Client: The target is a bacterial DUF2958 domain-containing protein.

Target sequence: MSMRTTDPAFDLMPREIREAIPALYAQDGKGDEATVYVKFFLPATSWTWYATEFDPEDGIFFGLVVGHETELGNFALAELQQVSRYSGAILVERDLYFTPKTLAEVRRELAGQR

Starting minibinder sequence: SREEFRAFLVEFMRGLEARLDRYAGSNTHSARTARRFLARAKQTLEQGDLISALIYILRLQTTVNIVEEEAAEAAQ

Co-folded model of the target and the binder:
Amino acid sequence: MSMRTTDPAFDLMPREIREAIPALYAQDGKGDEATVYVKFFLPATSWTWYATEFDPEDGIFFGLVVGHETELGNFALAELQQVSRYSGAILVERDLYFTPKTLAEVRRELAGQR
Amino acid sequence: SREEFRAFLVEFMRGLEARLDRYAGSNTHSARTARRFLARAKQTLEQGDLISALIYILRLQTTVNIVEEEAAEAAQ
């Protein structure tokens, strides 16, 4: 089974996102007013990743990870790519309809889904 | 098969657990985080949630790499 790599949802870090998202630690001190620039998700699961910062040298994000818990932390671009590799039929996608918003707005949206 | 995938995940997790055990005395943020992800990987495997187990194992891998890098830098 093969997923098409030209679908824009599978280009997790296109140029416009790479240019917009700030480096690690650039939003320190903002708390929930930090801006989220990109959302990834694994279809047919609740797993969702919201990134506020990215280090292109090491491929490390900072952001909010929604899984069994909802928590701030680091996660790697390689992790997202490896989920796709090992899960088989389901690839991590970038949400093409997501527009930048604060962590506070994201948290409110998540709370409304409960 | 689901059974084969589970066995693969268990072996993957056990390898990472062995690496992390070398830092059992460390109480850095990364070491605490790695131990939390290991616990979540075990929990999700017990629950049969193999996709979540995979995700926690991959997060554990990233975090164990960080623990090892921090330890190497401290030894300089």

Consultant: All structures and binding changes here are computed predictions, with no measurement to confirm them.

Client: Is binding lost on mutating the binder's isoleucine 51 to phenylalanine?

Consultant: Yes, predicted binding declines. Ile51, in the binder's third helix, rests against the target's Ser87. Phenylalanine also reaches the target's Thr45 and Ile90, but binder Tyr56 loses its hydrogen bond to the backbone of target His68. The bulkier ring may nudge the helix out of place. The starting design remains the parent sequence, which changes only when a design improves on it.

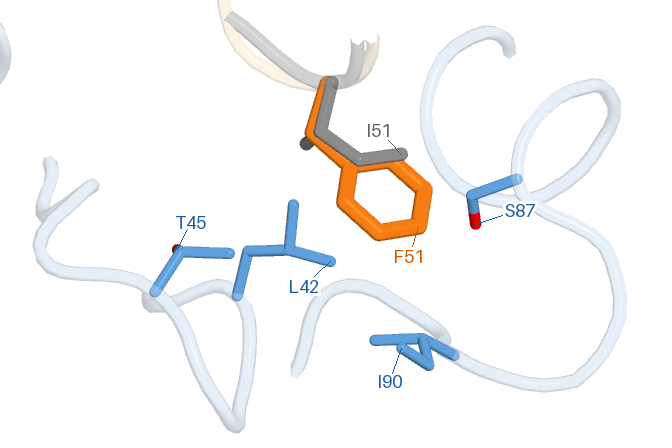
Isoleucine 51 to phenylalanine, with the old side chain gray, the new one orange, and target Leu42, Thr45, Ser87 and Ile90 blue. Only one of the repeated predictions is pictured each time, with dashes for its possible hydrogen bonds; the discussion ignores those that don't recur across predictions.

Client: Does glutamine 61 to lysine give better affinity than the parent sequence has?

Consultant: No, predicted affinity is about equal. Gln61, in the third helix, hydrogen-bonds to the target's Gln82, whereas lysine only grazes it. That bond appears to contribute little.

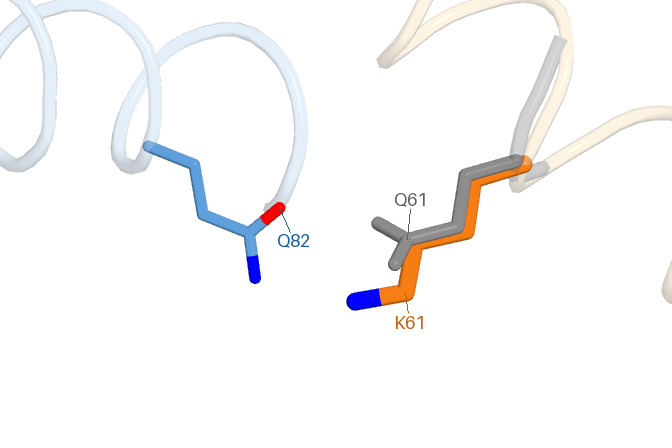
Glutamine 61 to lysine, with target Gln82.

Client: Is phenylalanine 37 to proline an upgrade or a downgrade for binding?

Consultant: A predicted downgrade. Phe37, in the second helix, only brushes the target's Glu71, and proline makes no lasting contact. However, binder Asp49 and Ser52 lose their hydrogen bonds to target His68. Proline lacks the backbone hydrogen that a helix relies on, so it may distort the fold that positions them.

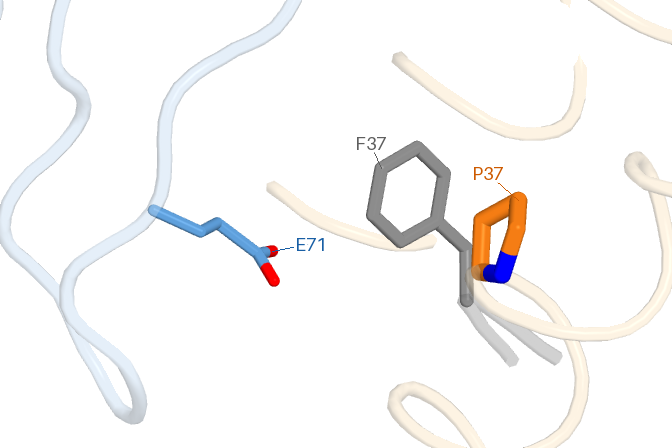
Phenylalanine 37 to proline, with target Glu71.

Client: Does leucine 58 to asparagine favour binding or disfavour it?

Consultant: It strongly disfavours it in the prediction. Leu58, in the third helix, nestles against the target's Gln82, Val83 and Tyr86. Asparagine meets target Glu79 and Gln82 but lets go of Val83 and Tyr86. A small polar amide is probably a poor cover for that hydrophobic patch.

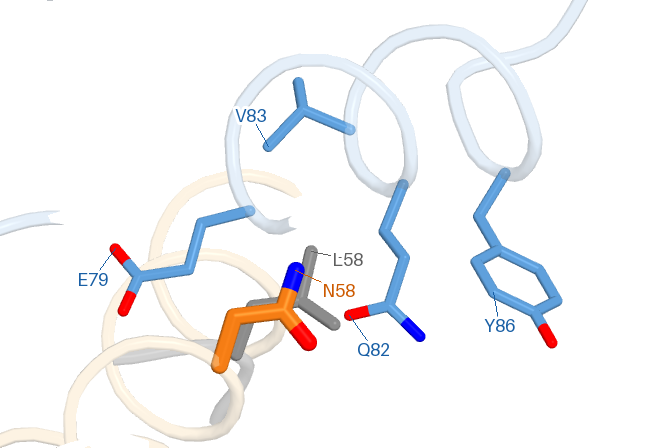
Leucine 58 to asparagine, with target Glu79, Gln82, Val83 and Tyr86.

Client: I'm curious whether arginine 40 to histidine, leucine 54 to isoleucine and threonine 62 to lysine together leave the target bound more firmly.

Consultant: No, far less firmly, as modelled. In the second helix, His40 replaces a salt bridge to the target's Glu69 with a hydrogen bond. In the third, Ile54 keeps the contact with target Tyr86, while Lys62 gives up threonine's hydrogen bond and packing with target Glu79 and merely skims target Ile60. The lost polar pairings may matter, but no mutation can be blamed alone.

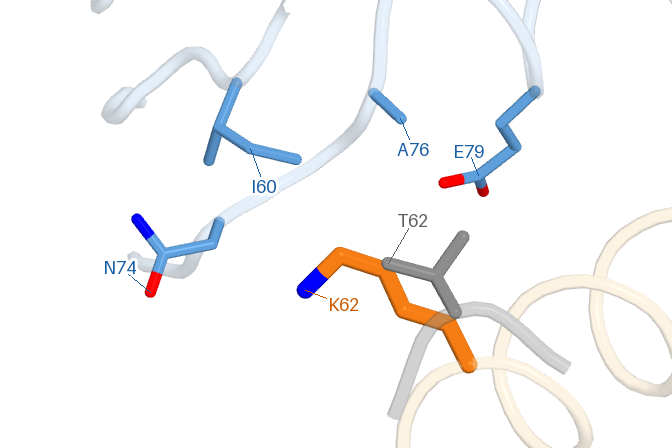
Threonine 62 to lysine, with target Ile60, Asn74, Ala76 and Glu79.

Client: Is binding lost with arginine 36 to glutamate, isoleucine 51 to valine and leucine 54 to tyrosine?

Consultant: Yes, it is predicted to decline. Arg36, in the second helix, forms a salt bridge with the target's Glu71, and glutamate puts a like charge there instead. Binder Arg40 switches its bridge from target Glu69 to Glu71. The shorter Val51 loses target Ser87, while Tyr54 spreads over target Gln82, Val83 and Tyr86, and binder Phe8 loses Tyr86. Repulsion and rearranged packing could both contribute.

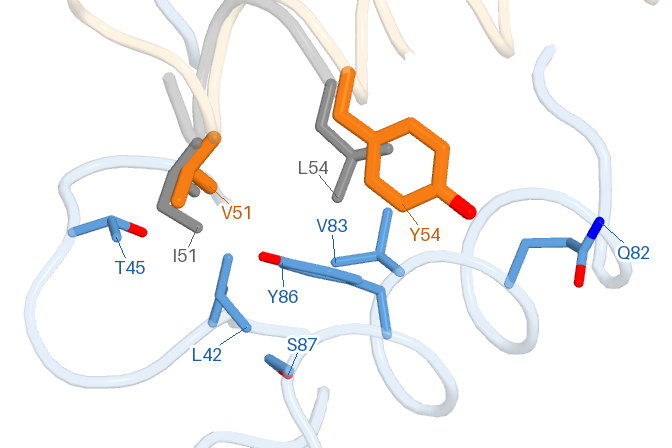
Leucine 54 to tyrosine and isoleucine 51 to valine, with target Leu42, Thr45, Gln82, Val83, Tyr86 and Ser87.

Client: Do leucine 54 to lysine, tyrosine 56 to phenylalanine and leucine 58 to glutamate give better affinity?

Consultant: No, far poorer predicted affinity. No reliable bound arrangement emerges, so the new contacts are unknown. In the parent sequence, both leucines lie against the target's Tyr86, and Tyr56 against its Trp47 and His68. Charging the third helix's hydrophobic face is a plausible cause, though the effects cannot be separated.

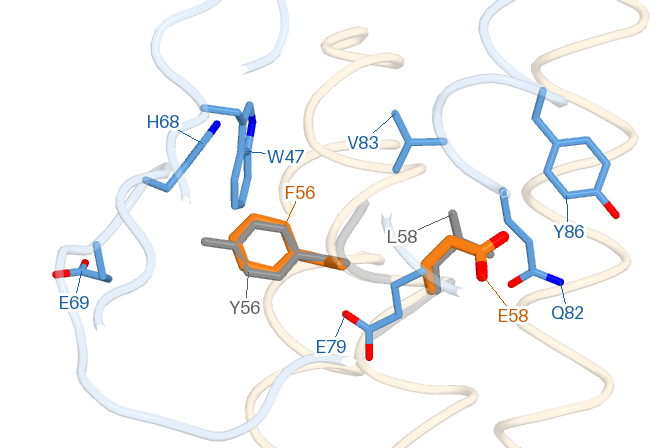
Tyrosine 56 to phenylalanine and leucine 58 to glutamate, laid onto the earlier pose, with target Trp47, His68, Gln82, Val83 and Tyr86.

Client: Is phenylalanine 37 to alanine an upgrade or a downgrade?

Consultant: Neither; the prediction is a sideways move. The faint contact with target Glu71 disappears, while binder Ser52 settles against target His68 and binder Arg59 hydrogen-bonds to the backbone of target Asn74. The ring seems dispensable, which suggests that proline's trouble here lies in the backbone.

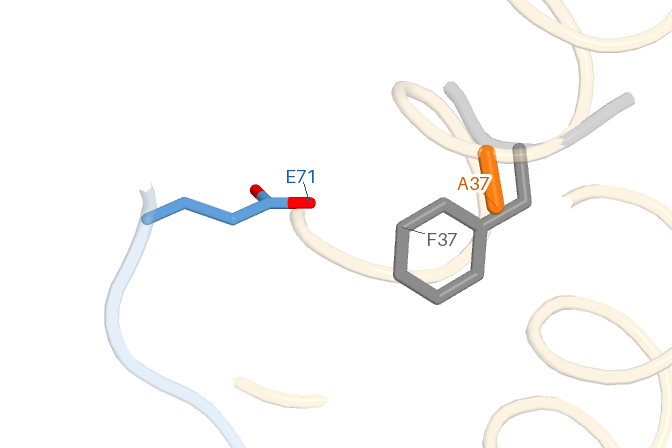
Phenylalanine 37 to alanine, with target Glu71.

Client: Does isoleucine 66 to methionine favour binding or disfavour it?

Consultant: It favours it, by the prediction. Ile66, further along the third helix, has no lasting contact with the target. The longer, flexible methionine reaches target Ile60, and binder Arg59 gains contact with target Glu79. The benefit could come from these contacts or simply from replacing isoleucine. This design becomes the parent sequence.

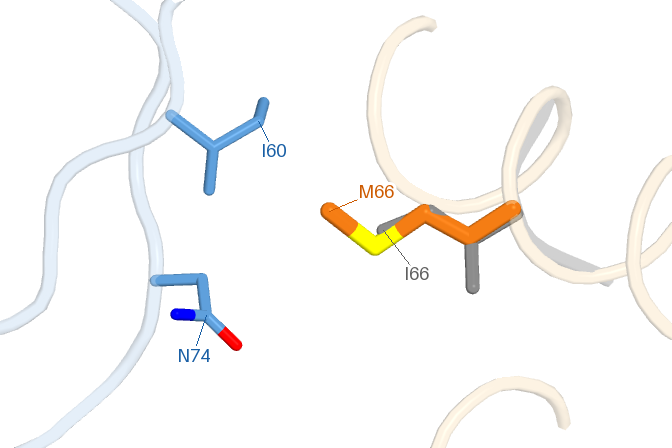
Isoleucine 66 to methionine, with target Ile60 and Asn74.

Client: Does arginine 59 to glutamine leave the target bound more firmly than the parent sequence does?

Consultant: No, much less firmly in the model. Arg59, in the third helix, lies against the target's Val65 and Glu79 and forms a salt bridge with its Glu71. Glutamine makes only glancing contacts, and binder Gln61 and Thr62 also lose interactions. Binder Arg40 moves over to Glu71 without rescuing the design, so position 59 probably needs arginine's reach and charge.

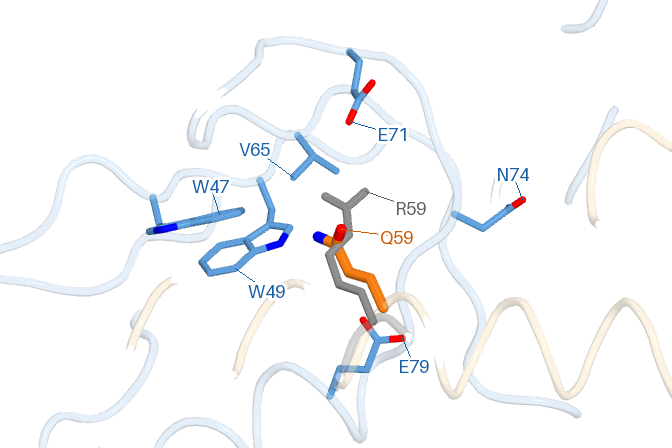
Arginine 59 to glutamine, with target Trp47, Trp49, Val65, Glu71, Asn74 and Glu79.

Client: Is binding lost with phenylalanine 8 to leucine, threonine 44 to isoleucine and isoleucine 55 to leucine?

Consultant: Yes, predicted binding falls sharply. In the first helix, Leu8 still meets the target's Tyr86, joined by binder Phe5. In the second, Ile44 makes fuller contact with target His68. In the third, Leu55 keeps target Trp47 and Trp49 but loses Val83. Side-chain shape may matter, but these modest contact changes don't explain so large a drop.

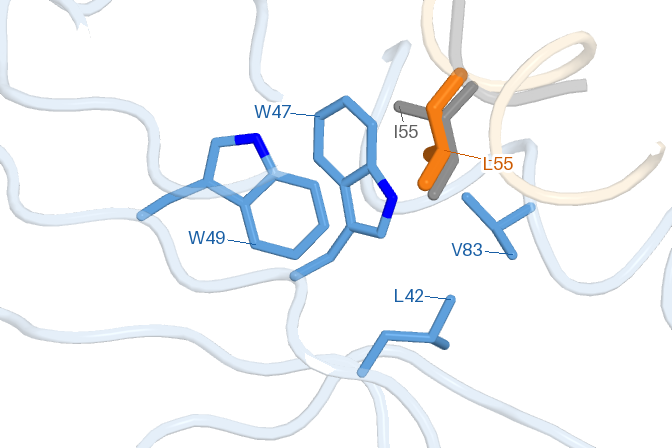
Isoleucine 55 to leucine, with target Leu42, Trp47, Trp49 and Val83.

Client: Do arginine 14 to glutamate, threonine 44 to serine and glutamine 61 to lysine give better affinity?

Consultant: No, about equal computed affinity. Position 14, in the first helix, stays off the target, Ser44 brushes target His68 as threonine does, and Lys61 loses the bond to target Gln82. Binder Arg40 shifts its salt bridge from target Glu69 to Glu71, replacing that of binder Arg36. These peripheral positions seem tolerant, and the parent sequence stands.

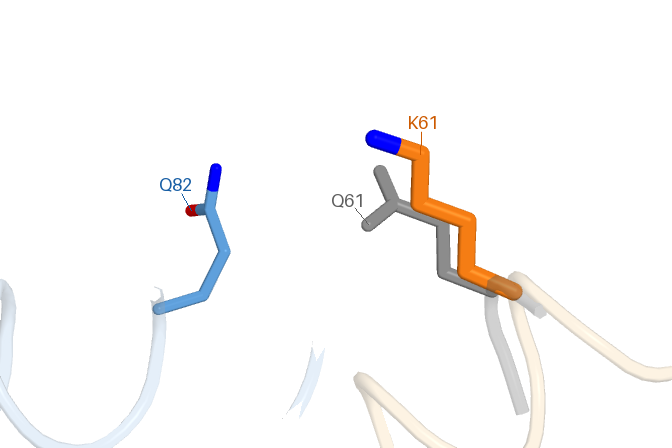
Glutamine 61 to lysine, with target Gln82.

Client: Is the design with leucine 16 to valine, threonine 44 to serine and threonine 63 to lysine an upgrade or a downgrade?

Consultant: A predicted upgrade. Position 16, in the first helix, makes no lasting target contact either way, and Ser44 still only brushes target His68. Lys63, in the third helix, newly grazes target Asn74. Binder Arg40 moves its salt bridge from target Glu69 to Glu71, and binder Gln61 loses its hydrogen bond. None of this clearly explains the gain. All three mutations join Met66 in the parent sequence.

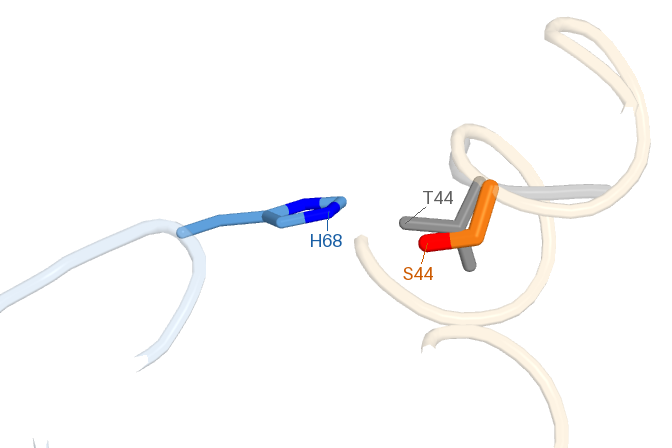
Threonine 44 to serine, with target His68.

Client: Do leucine 54 to phenylalanine, tyrosine 56 to alanine and arginine 59 to leucine favour binding or disfavour it?

Consultant: They are predicted to disfavour it heavily, and the binder cannot be placed with confidence. In the parent sequence, Leu54 covers the target's Val83, Tyr86 and Ser87, Tyr56 its Trp47 and His68, and Arg59 pairs with its Glu71. Adding bulk while removing a ring and a charge probably disrupts much of the third helix's binding face.

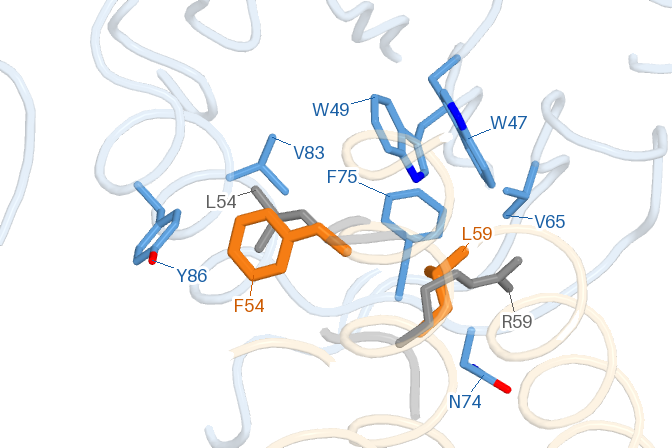
Arginine 59 to leucine and leucine 54 to phenylalanine, laid onto the earlier pose, with target Trp47, Trp49, Val65, Val83 and Tyr86.

Client: I wonder whether arginine 36 to leucine, arginine 40 to serine and serine 52 to lysine leave the target held more firmly.

Consultant: No, far less firmly by prediction, with no dependable model of the complex. Both arginines form salt bridges with the target's Glu71 in the parent sequence, and their replacements cannot. Ser52, in the third helix, hydrogen-bonds to target Trp47 and His68, where a long lysine may not fit. Either problem could contribute.

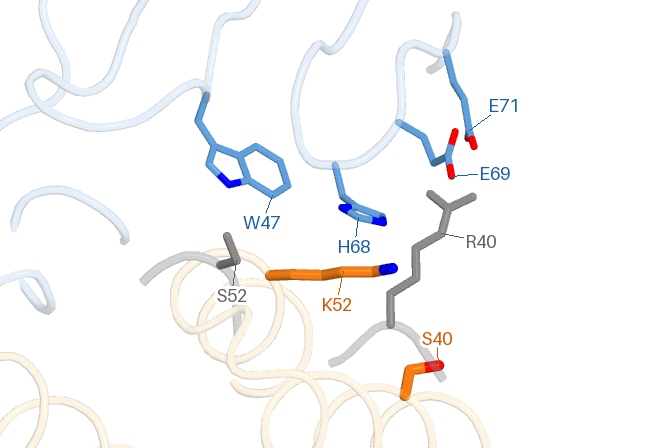
Serine 52 to lysine and arginine 40 to serine, laid onto the earlier pose, with target Trp47, His68, Glu69 and Glu71.

Client: Is binding lost with phenylalanine 37 to histidine, lysine 63 to threonine and methionine 66 to isoleucine?

Consultant: Yes, it is expected to decline. His37 skims the target's Glu71 much as phenylalanine does, while Thr63 and Ile66 give up the contacts around target Ile60 and Asn74. Both restore starting residues, so they may be undoing earlier gains, though histidine could also play a part.

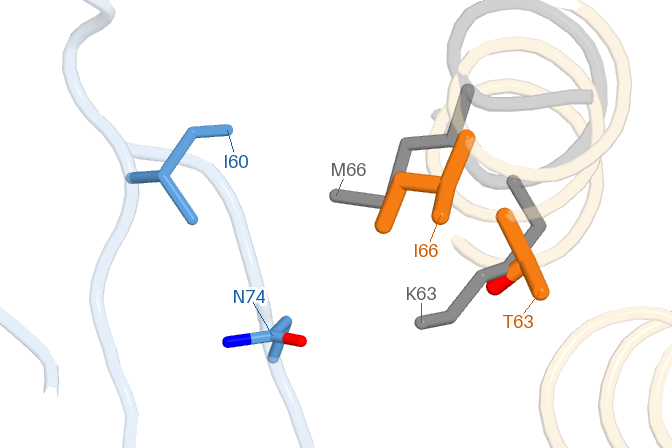
Methionine 66 to isoleucine and lysine 63 to threonine, with target Ile60 and Asn74.

Client: Do serine 44 to threonine, isoleucine 55 to proline and lysine 63 to threonine give better affinity?

Consultant: No, much poorer predicted affinity. Ile55 sits against the target's Trp47 and Trp49, and proline keeps only Trp47. Thr44 still brushes target His68, Thr63 loses the light touch on target Asn74, and binder Met66 comes off target Ile60. Proline may bend the main binding helix, although this design doesn't isolate it.

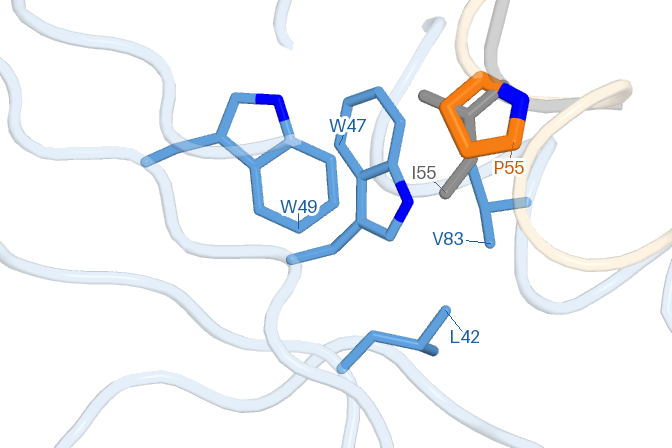
Isoleucine 55 to proline, with target Leu42, Trp47, Trp49 and Val83.

Client: Is arginine 36 to methionine an upgrade or a downgrade?

Consultant: Neither; predicted binding is about level. Methionine gives up the salt bridge and hardly reaches the target's Glu71. Binder Arg40 and Arg59 still pair with that glutamate, which probably makes Arg36 redundant. The parent sequence is unchanged.

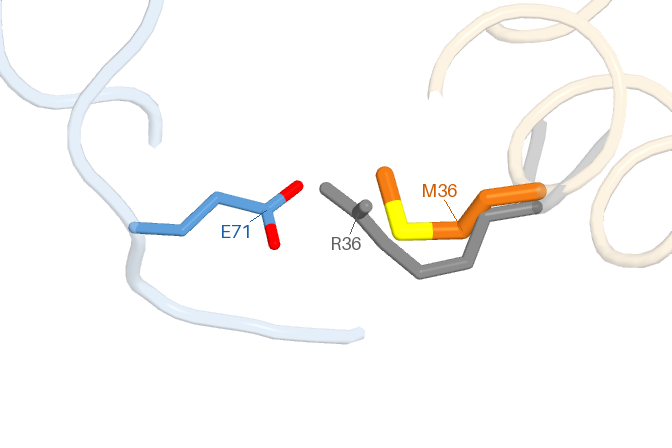
Arginine 36 to methionine, with target Glu71.

Client: Does methionine 66 to threonine favour binding or disfavour it?

Consultant: Neither, it seems from the prediction. Met66 lies against the target's Ile60 and Asn74, whereas threonine makes no lasting contact. That packing therefore looks inessential here, and may not be why methionine does better than isoleucine. Met66 stays.

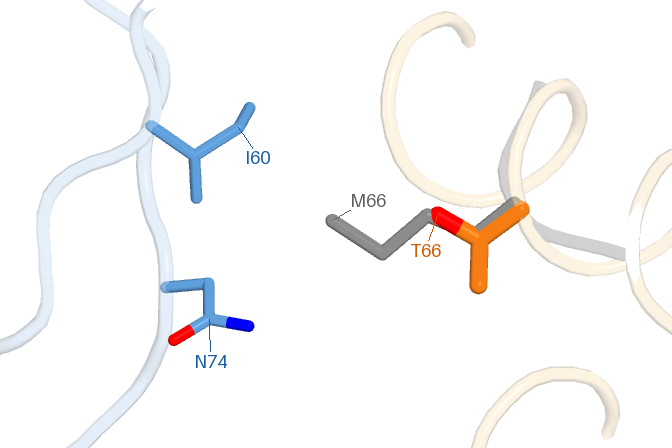
Methionine 66 to threonine, with target Ile60 and Asn74.

Client: Which design is best overall?

Consultant: The one carrying leucine 16 to valine, threonine 44 to serine, threonine 63 to lysine and isoleucine 66 to methionine. It is predicted to bind better than the starting design, and its interface is modelled with confidence.

Its sequence is: SREEFRAFLVEFMRGVEARLDRYAGSNTHSARTARRFLARAKQSLEQGDLISALIYILRLQTKVNMVEEEAAEAAQ

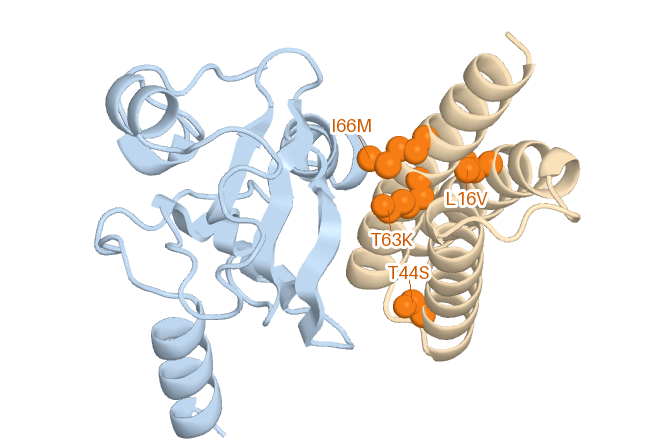
The whole final complex, with the target pale blue, the binder pale orange and the side chains that differ from the start as orange spheres.

Client: What does this target want from a binder?

Consultant: The predictions favour an intact third helix with a well-fitted hydrophobic face. Binder Leu54 and Leu58 cover the target's Val83 and Tyr86, with binder Phe5, Phe8 and Phe12 also gathered around that tyrosine. Binder Ile55 meets target Trp47 and Trp49, while the small, polar Ser52 and aromatic Tyr56 engage target Trp47 and His68. Hydrogen bonds run from binder Asp49 to target His68 and from binder Thr62 to target Glu79, and the binder's arginines face the acidic Glu69 and Glu71.

The clearest evidence is for a hydrophobic side chain at binder position 58 and a long, positive one at 59. The preferences at 40, 52, 54, 55, 56 and 62 are less certain, since they rest on combined mutations. Positions 36, 37 and 61 tolerate some change, and 66 does well with methionine or threonine.

The predictions argue against proline in the helices, polar or charged residues on the hydrophobic face, extra bulk at 51 and probably 52, and, more tentatively, a negative charge beside the target's Glu71.